Q: The target is PTS galactitol transporter subunit IIB from Candidatus Bathyarchaeota archaeon.

Target sequence: MRKNILVACGTAIATATIVAGKLKEFLKNHNIDANVIQCRFTEIDYYVKTLGRVDLIVTTAGFPERRDIPIVNGVPFISGIGREALEKKILEILKSH

Starting minibinder: SRKEEIARALLREFAAENADEYLRRGGRPSDDDEELLEEYAQVIPEETFHNFLLRVYEVLKNV

Predicted structure:
């Protein structure tokens, strides 16, 4: 029921924080109960292991695709460019879990 | 929306300023702003893209 979502960056913490805030607001507006955890790319595997399940990874920079966890680019939360498409994709991903 | 129009203008300005490095790193030209934005996030250095996003964020706060 409760989702686990990582917001991940390399070193660009400030933009990742902005994306995490916008994502939390979006999820609240859609009544989705989620942990939103900000981390670095190097910490993703740690959180996957520790939480046991990560439902979505939202990046703020380029990052290689994974087979086990969906990854989306969260930049539209800042820019507004493609935001509606991103939001629909997030809802599709979280609905299927 | 007005915010989206401004963001697209900022993106095209950023792309023009960084075109040489973007192409050198294997970036592809695109007329689709969503595709261009996503490709720039992957191709150019994270710090450069981060600074662009901070500028966009700050500009849009006043719109």

A: All structures and outcomes here are computed predictions, not measurements.

Q: The first step makes L11G and L60R in the binder. L11 rests against target I81, and L60 grazes target I78 and S79. How do you rate the pair?

A: Most likely very harmful. No reliable binding pose is predicted, so the starting design remains the reference. Glycine may remove packing and loosen helix 1, but its effect can't be separated from the arginine's.

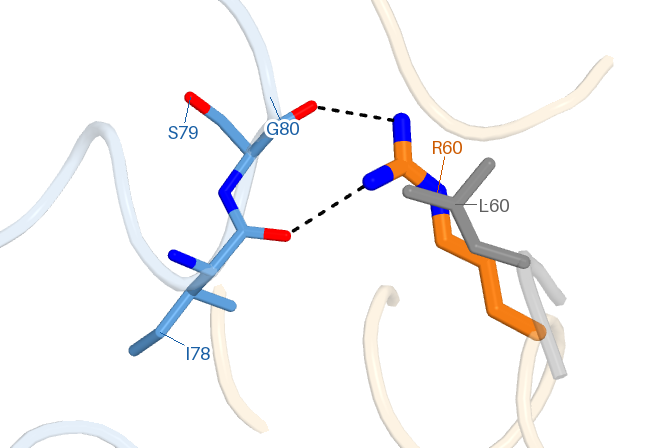
L60R near target I78, S79 and G80, with the old side chain gray, the new one orange and target residues blue. These views use one predicted model apiece and draw its polar contacts as dashes; the description keeps to bonds found in a majority of the models.

Q: I only want mutations that improve binding. Do H50R and Y57M qualify? H50 contacts target A12, A14 and T15, hydrogen-bonding to T15, while Y57 touches target I18.

A: They don't; predicted binding falls sharply, and the binder's placement becomes uncertain. Arginine may fit poorly at the start of that target helix.

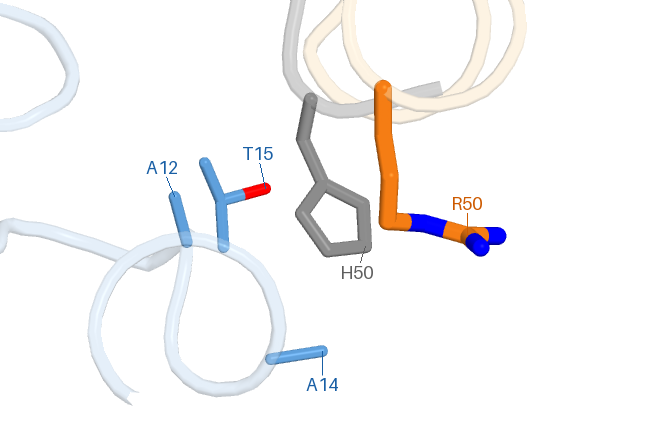
H50R beside target A12, A14 and T15.

Q: Binder E46 hydrogen-bonds to the backbone of target G10, T11 and A12. Does binding go down after E46Q, with L60R again at the edge of the site?

A: Yes, it is predicted to drop steeply, with no convincing complex. Backbone NH groups in such loops suit a carboxylate, so losing the charge could matter, though L60R may contribute.

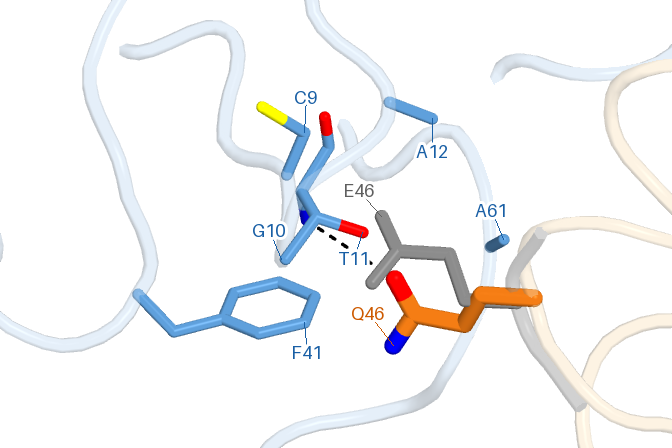
E46Q at target G10, T11 and A12.

Q: How would you rate A41S? Binder A41, in helix 2, shares a backbone hydrogen bond with target G62.

A: Beneficial, by the prediction, and it joins the reference. S41 keeps that bond and adds one to target N73. Its small hydroxyl apparently reaches a polar partner without disturbing the backbone pairing.

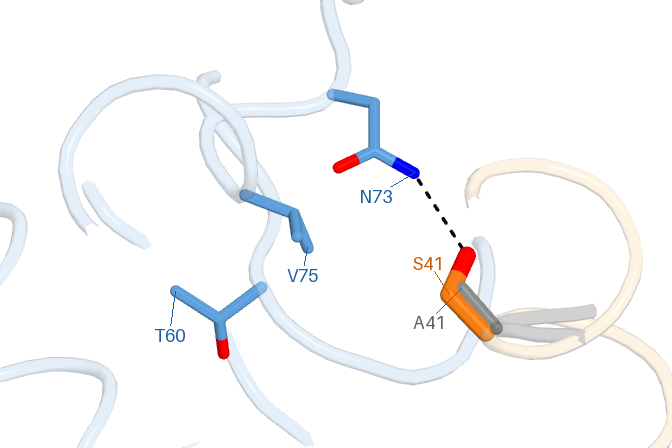
A41S among target T60, N73 and V75.

Q: Do L37V and F49D count as an improvement? Both original residues lie against target V75, and L37 also meets target I81.

A: No; expected binding is far weaker, and no dependable pose emerges. A charge beside nonpolar V75 is probably costly, and valine may be too short to replace leucine.

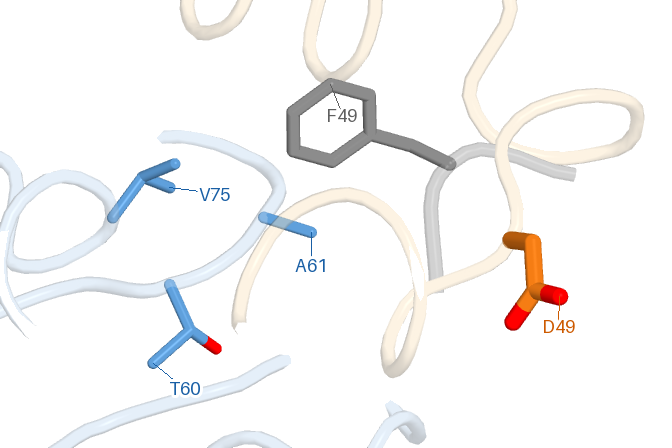
F49D overlaid on the earlier pose, near target T60, A61 and V75.

Q: Does binding fall with E34Q and E46V? E34 touches target I81 and G82, and E46 grips the target's G10 to A12 loop.

A: Yes, heavily in the prediction, which cannot place the binder with confidence. Valine's side chain cannot accept the loop's hydrogen bonds, a plausible cause, although E34Q is not tested alone.

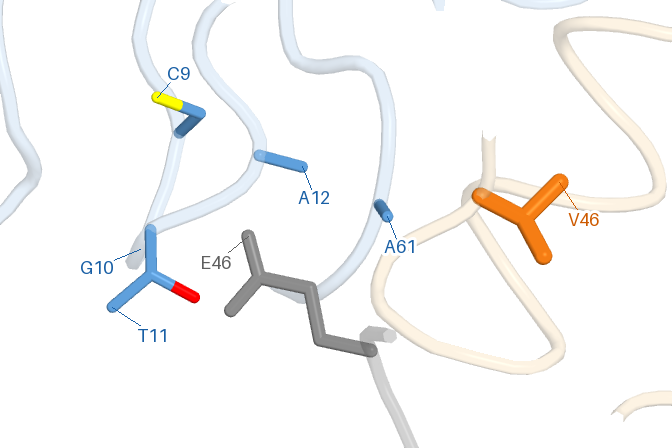
E46V overlaid on the earlier pose, by target G10, T11 and A12.

Q: Rate L37F with Y57R. L37 sits on target V75 and I81, and Y57 on target I18.

A: Very harmful, most likely. The modelled complex is too uncertain to read contacts from. Phenylalanine might crowd its site, or arginine might be a poor partner for nonpolar I18.

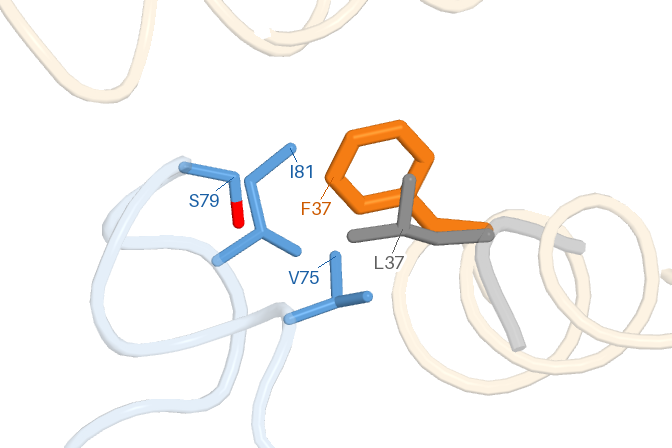
L37F near target V75, S79 and I81.

Q: Are H50E and N51R worth keeping? H50 lies against target A12, A14 and T15, while N51 has no lasting target contact.

A: They are; predicted binding goes up, and both enter the reference. E50 keeps the hydrogen bond to target T15 and adds bonds to the backbone of I13, A14 and T15. Binder L54 gains target A14, while L11 loses target I81.

A helix's first turn exposes NH groups that welcome a negative charge, so glutamate probably caps this target helix. R51 makes no steady contact, but this step can't exclude a contribution from it.

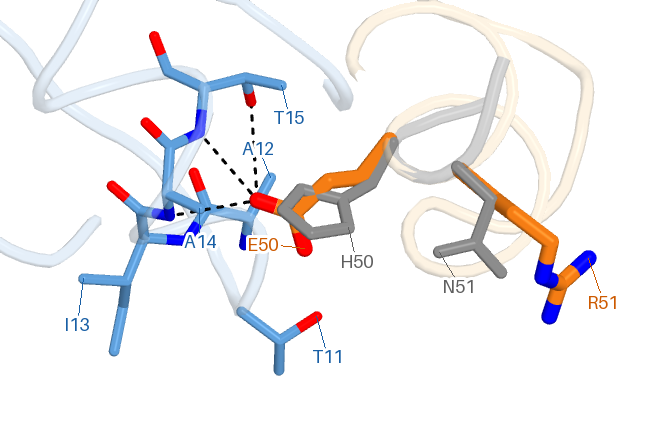
H50E and N51R with target residues T11 through T15.

Q: Does binding drop when E34M and E50K replace the contact with target I81 and G82 and that apparent helix cap?

A: Yes, a large drop is predicted, with no trustworthy pose. Lysine would bring positive charge to NH groups that favor the opposite, though E34M may also hurt.

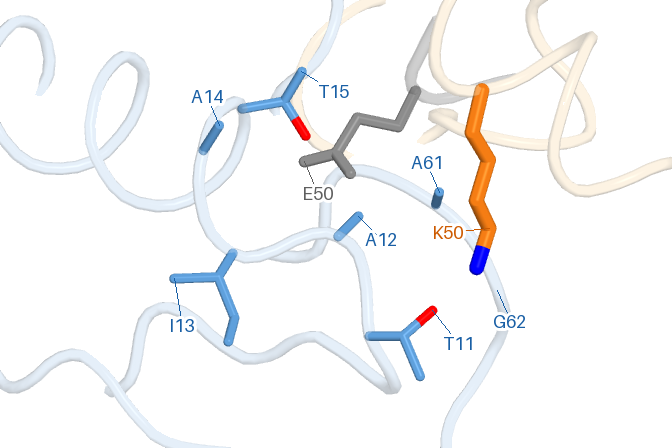
E50K overlaid on the earlier pose, near target T11 through T15.

Q: Do E50R and L53V make the cut? E50 bonds to the target helix's first turn, and L53 nestles among target T15, V75 and I78.

A: They don't; computed binding is much worse. V53 keeps the same partners, but R50 touches only target A12 and loses the hydrogen bonds. That loss seems the likelier cause, and new contacts elsewhere with target S79 and I81 don't compensate.

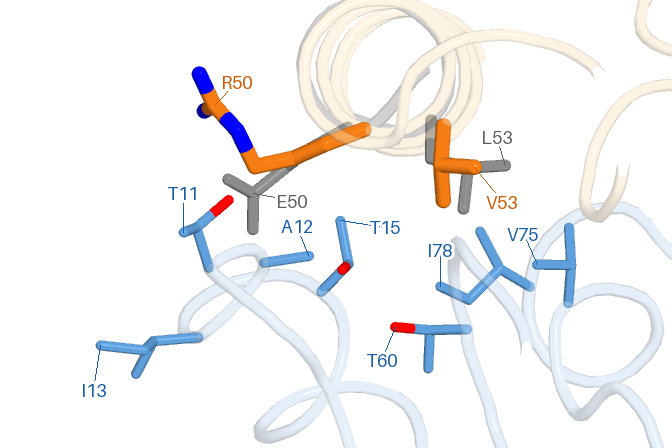
E50R and L53V with target A12, T15, V75 and I78.

Q: What is your rating of L54Q with Y57W? L54 covers target A14 and T15, and Y57 meets target I18.

A: Strongly harmful, as modelled. W57 reaches target I18, K22 and I78, but Q54 only brushes its partners, and binder E50 loses its backbone bonds to target I13 and A14. The wider aromatic contact apparently can't offset the weakened packing and cap.

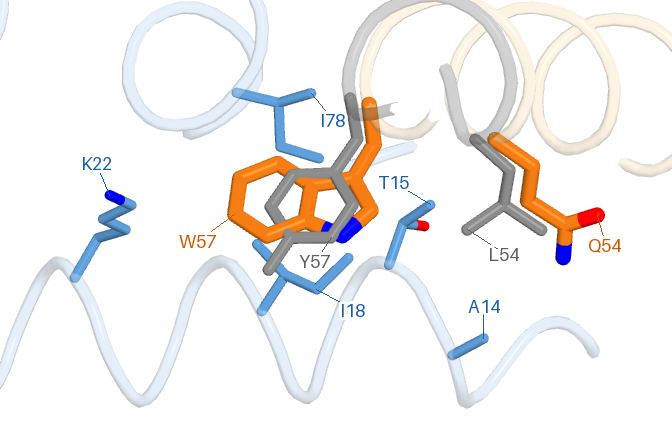
Y57W and L54Q with target A14, T15, I18, K22 and I78.

Q: With Y57M alone, replacing the ring on target I18, does binding go down?

A: Yes, predicted binding declines. M57 touches target I18 and I78, but binder L54 loses target A14, and L60 loses target S79. Tyrosine may seat helix 3 better for its neighbors.

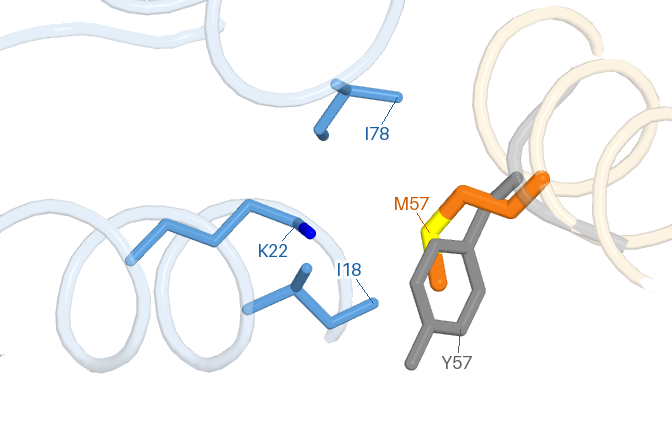
Y57M near target I18, K22 and I78.

Q: Do S41R and E46D qualify as a gain? S41 bonds to target G62 and N73, and E46 to the target's G10 to A12 loop.

A: No; binding is expected to go down. R41 bonds to target T59, T60 and N73 but gives up the G62 pairing. D46 leaves the loop for target A61 and G62, and binder E50's cap partly opens. Aspartate is probably too short for the loop, and arginine may displace the backbone.

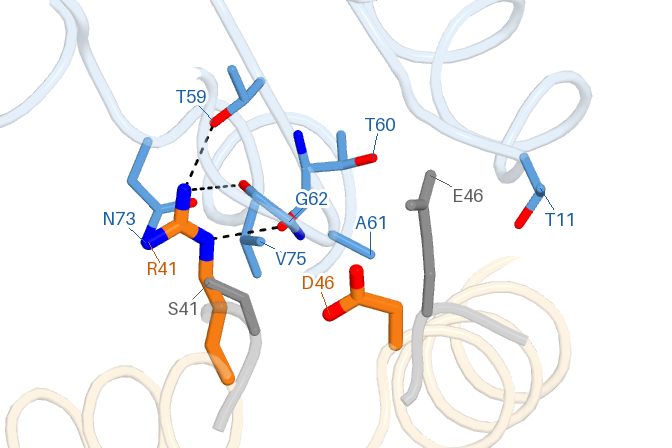
S41R and E46D among target T11, T59, T60, G62 and N73.

Q: How do S41Q and Y57M rate together? The serine bonds to target G62 and N73, and the tyrosine leans on target I18.

A: Most likely very harmful, a larger predicted loss than with Y57M alone, which implicates glutamine. Q41 bonds to target T60 and N73, but the G62 pairing disappears, as does binder E50's bond to target I13. The longer side chain may shift the binder.

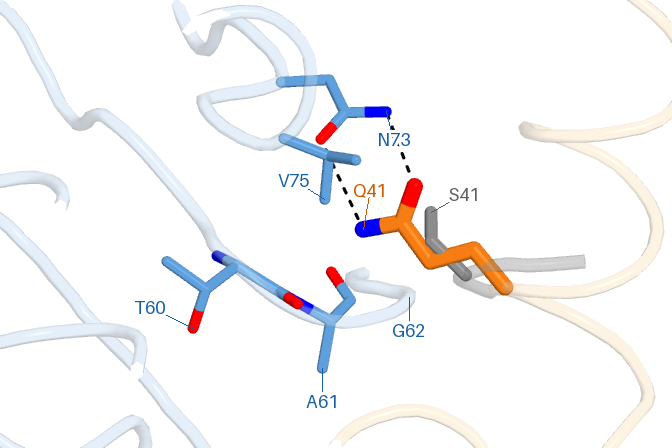
S41Q beside target T60, G62 and N73.

Q: Is binding lower after S41Y and L60T? S41 holds target G62 and N73, and L60 rests on target S79.

A: Yes, far lower in the prediction. Y41 still bonds to target G62 and adds T59, but binder T60 has no steady contact. Binder Q42 loses target F63, and binder K3 nears the like-charged target K22. Bulk at 41, lost packing at 60, or both could be responsible.

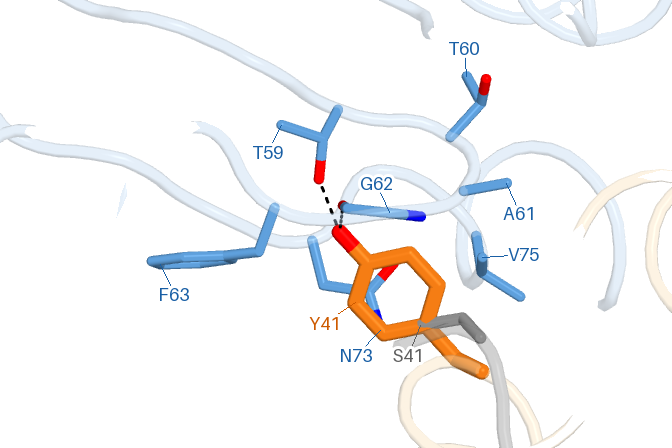
S41Y among target T59, G62, F63 and N73.

Q: Do L37Q and E38R earn a place? L37 contacts target V75 and I81, and E38 lies against target N73.

A: They do; predicted binding rises, and this becomes the reference. Q37 still touches target V75 while hydrogen-bonding to S79 and the backbone of I81. R38 stays on target N73, binder L11 regains target I81, and V56 gains target S79. Glutamine seems to satisfy polar groups at the rim of a hydrophobic patch, though neither mutation is tested alone.

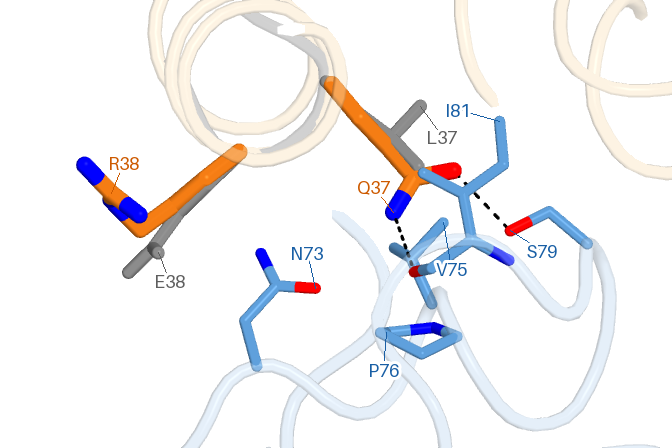
L37Q and E38R with target N73, V75, S79 and I81.

Q: Which design is best overall?

A: The one carrying L37Q, E38R, A41S, H50E and N51R. It is predicted to bind far better than the start, with a confidently modelled interface.

Final sequence: SRKEEIARALLREFAAENADEYLRRGGRPSDDDEELQREYSQVIPEETFERFLLRVYEVLKNV

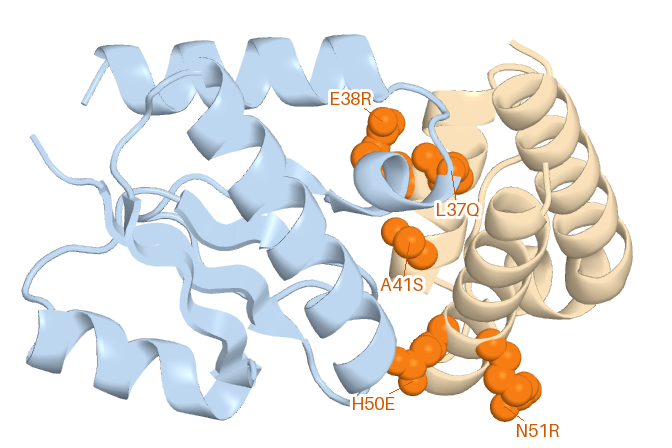
The final complex, with the target pale blue, the binder pale orange and the changed side chains as orange spheres.

Q: What does this target want from a binder?

A: The predictions favor glutamates at binder positions 46 and 50, accepting backbone hydrogen bonds along target G10 to T15. They favor a small serine at 41, pairing with target G62 and reaching N73, and glutamine at 37, tried alongside R38, bonding to target S79 and I81. Around these, binder F49, L53, L54 and Y57 supply hydrophobic or aromatic cover for target A14, T15, I18, V75 and I78, while helix 1 and E34 meet target I81.

They disfavor positive charge at 50, a neutral or shorter residue at 46, bulk at 41, and replacing Y57. Variants with polar residues at 49 or 54 also fare poorly. Most of these lessons come from paired mutations, so the evidence is most direct for serine over alanine at 41 and tyrosine over methionine at 57.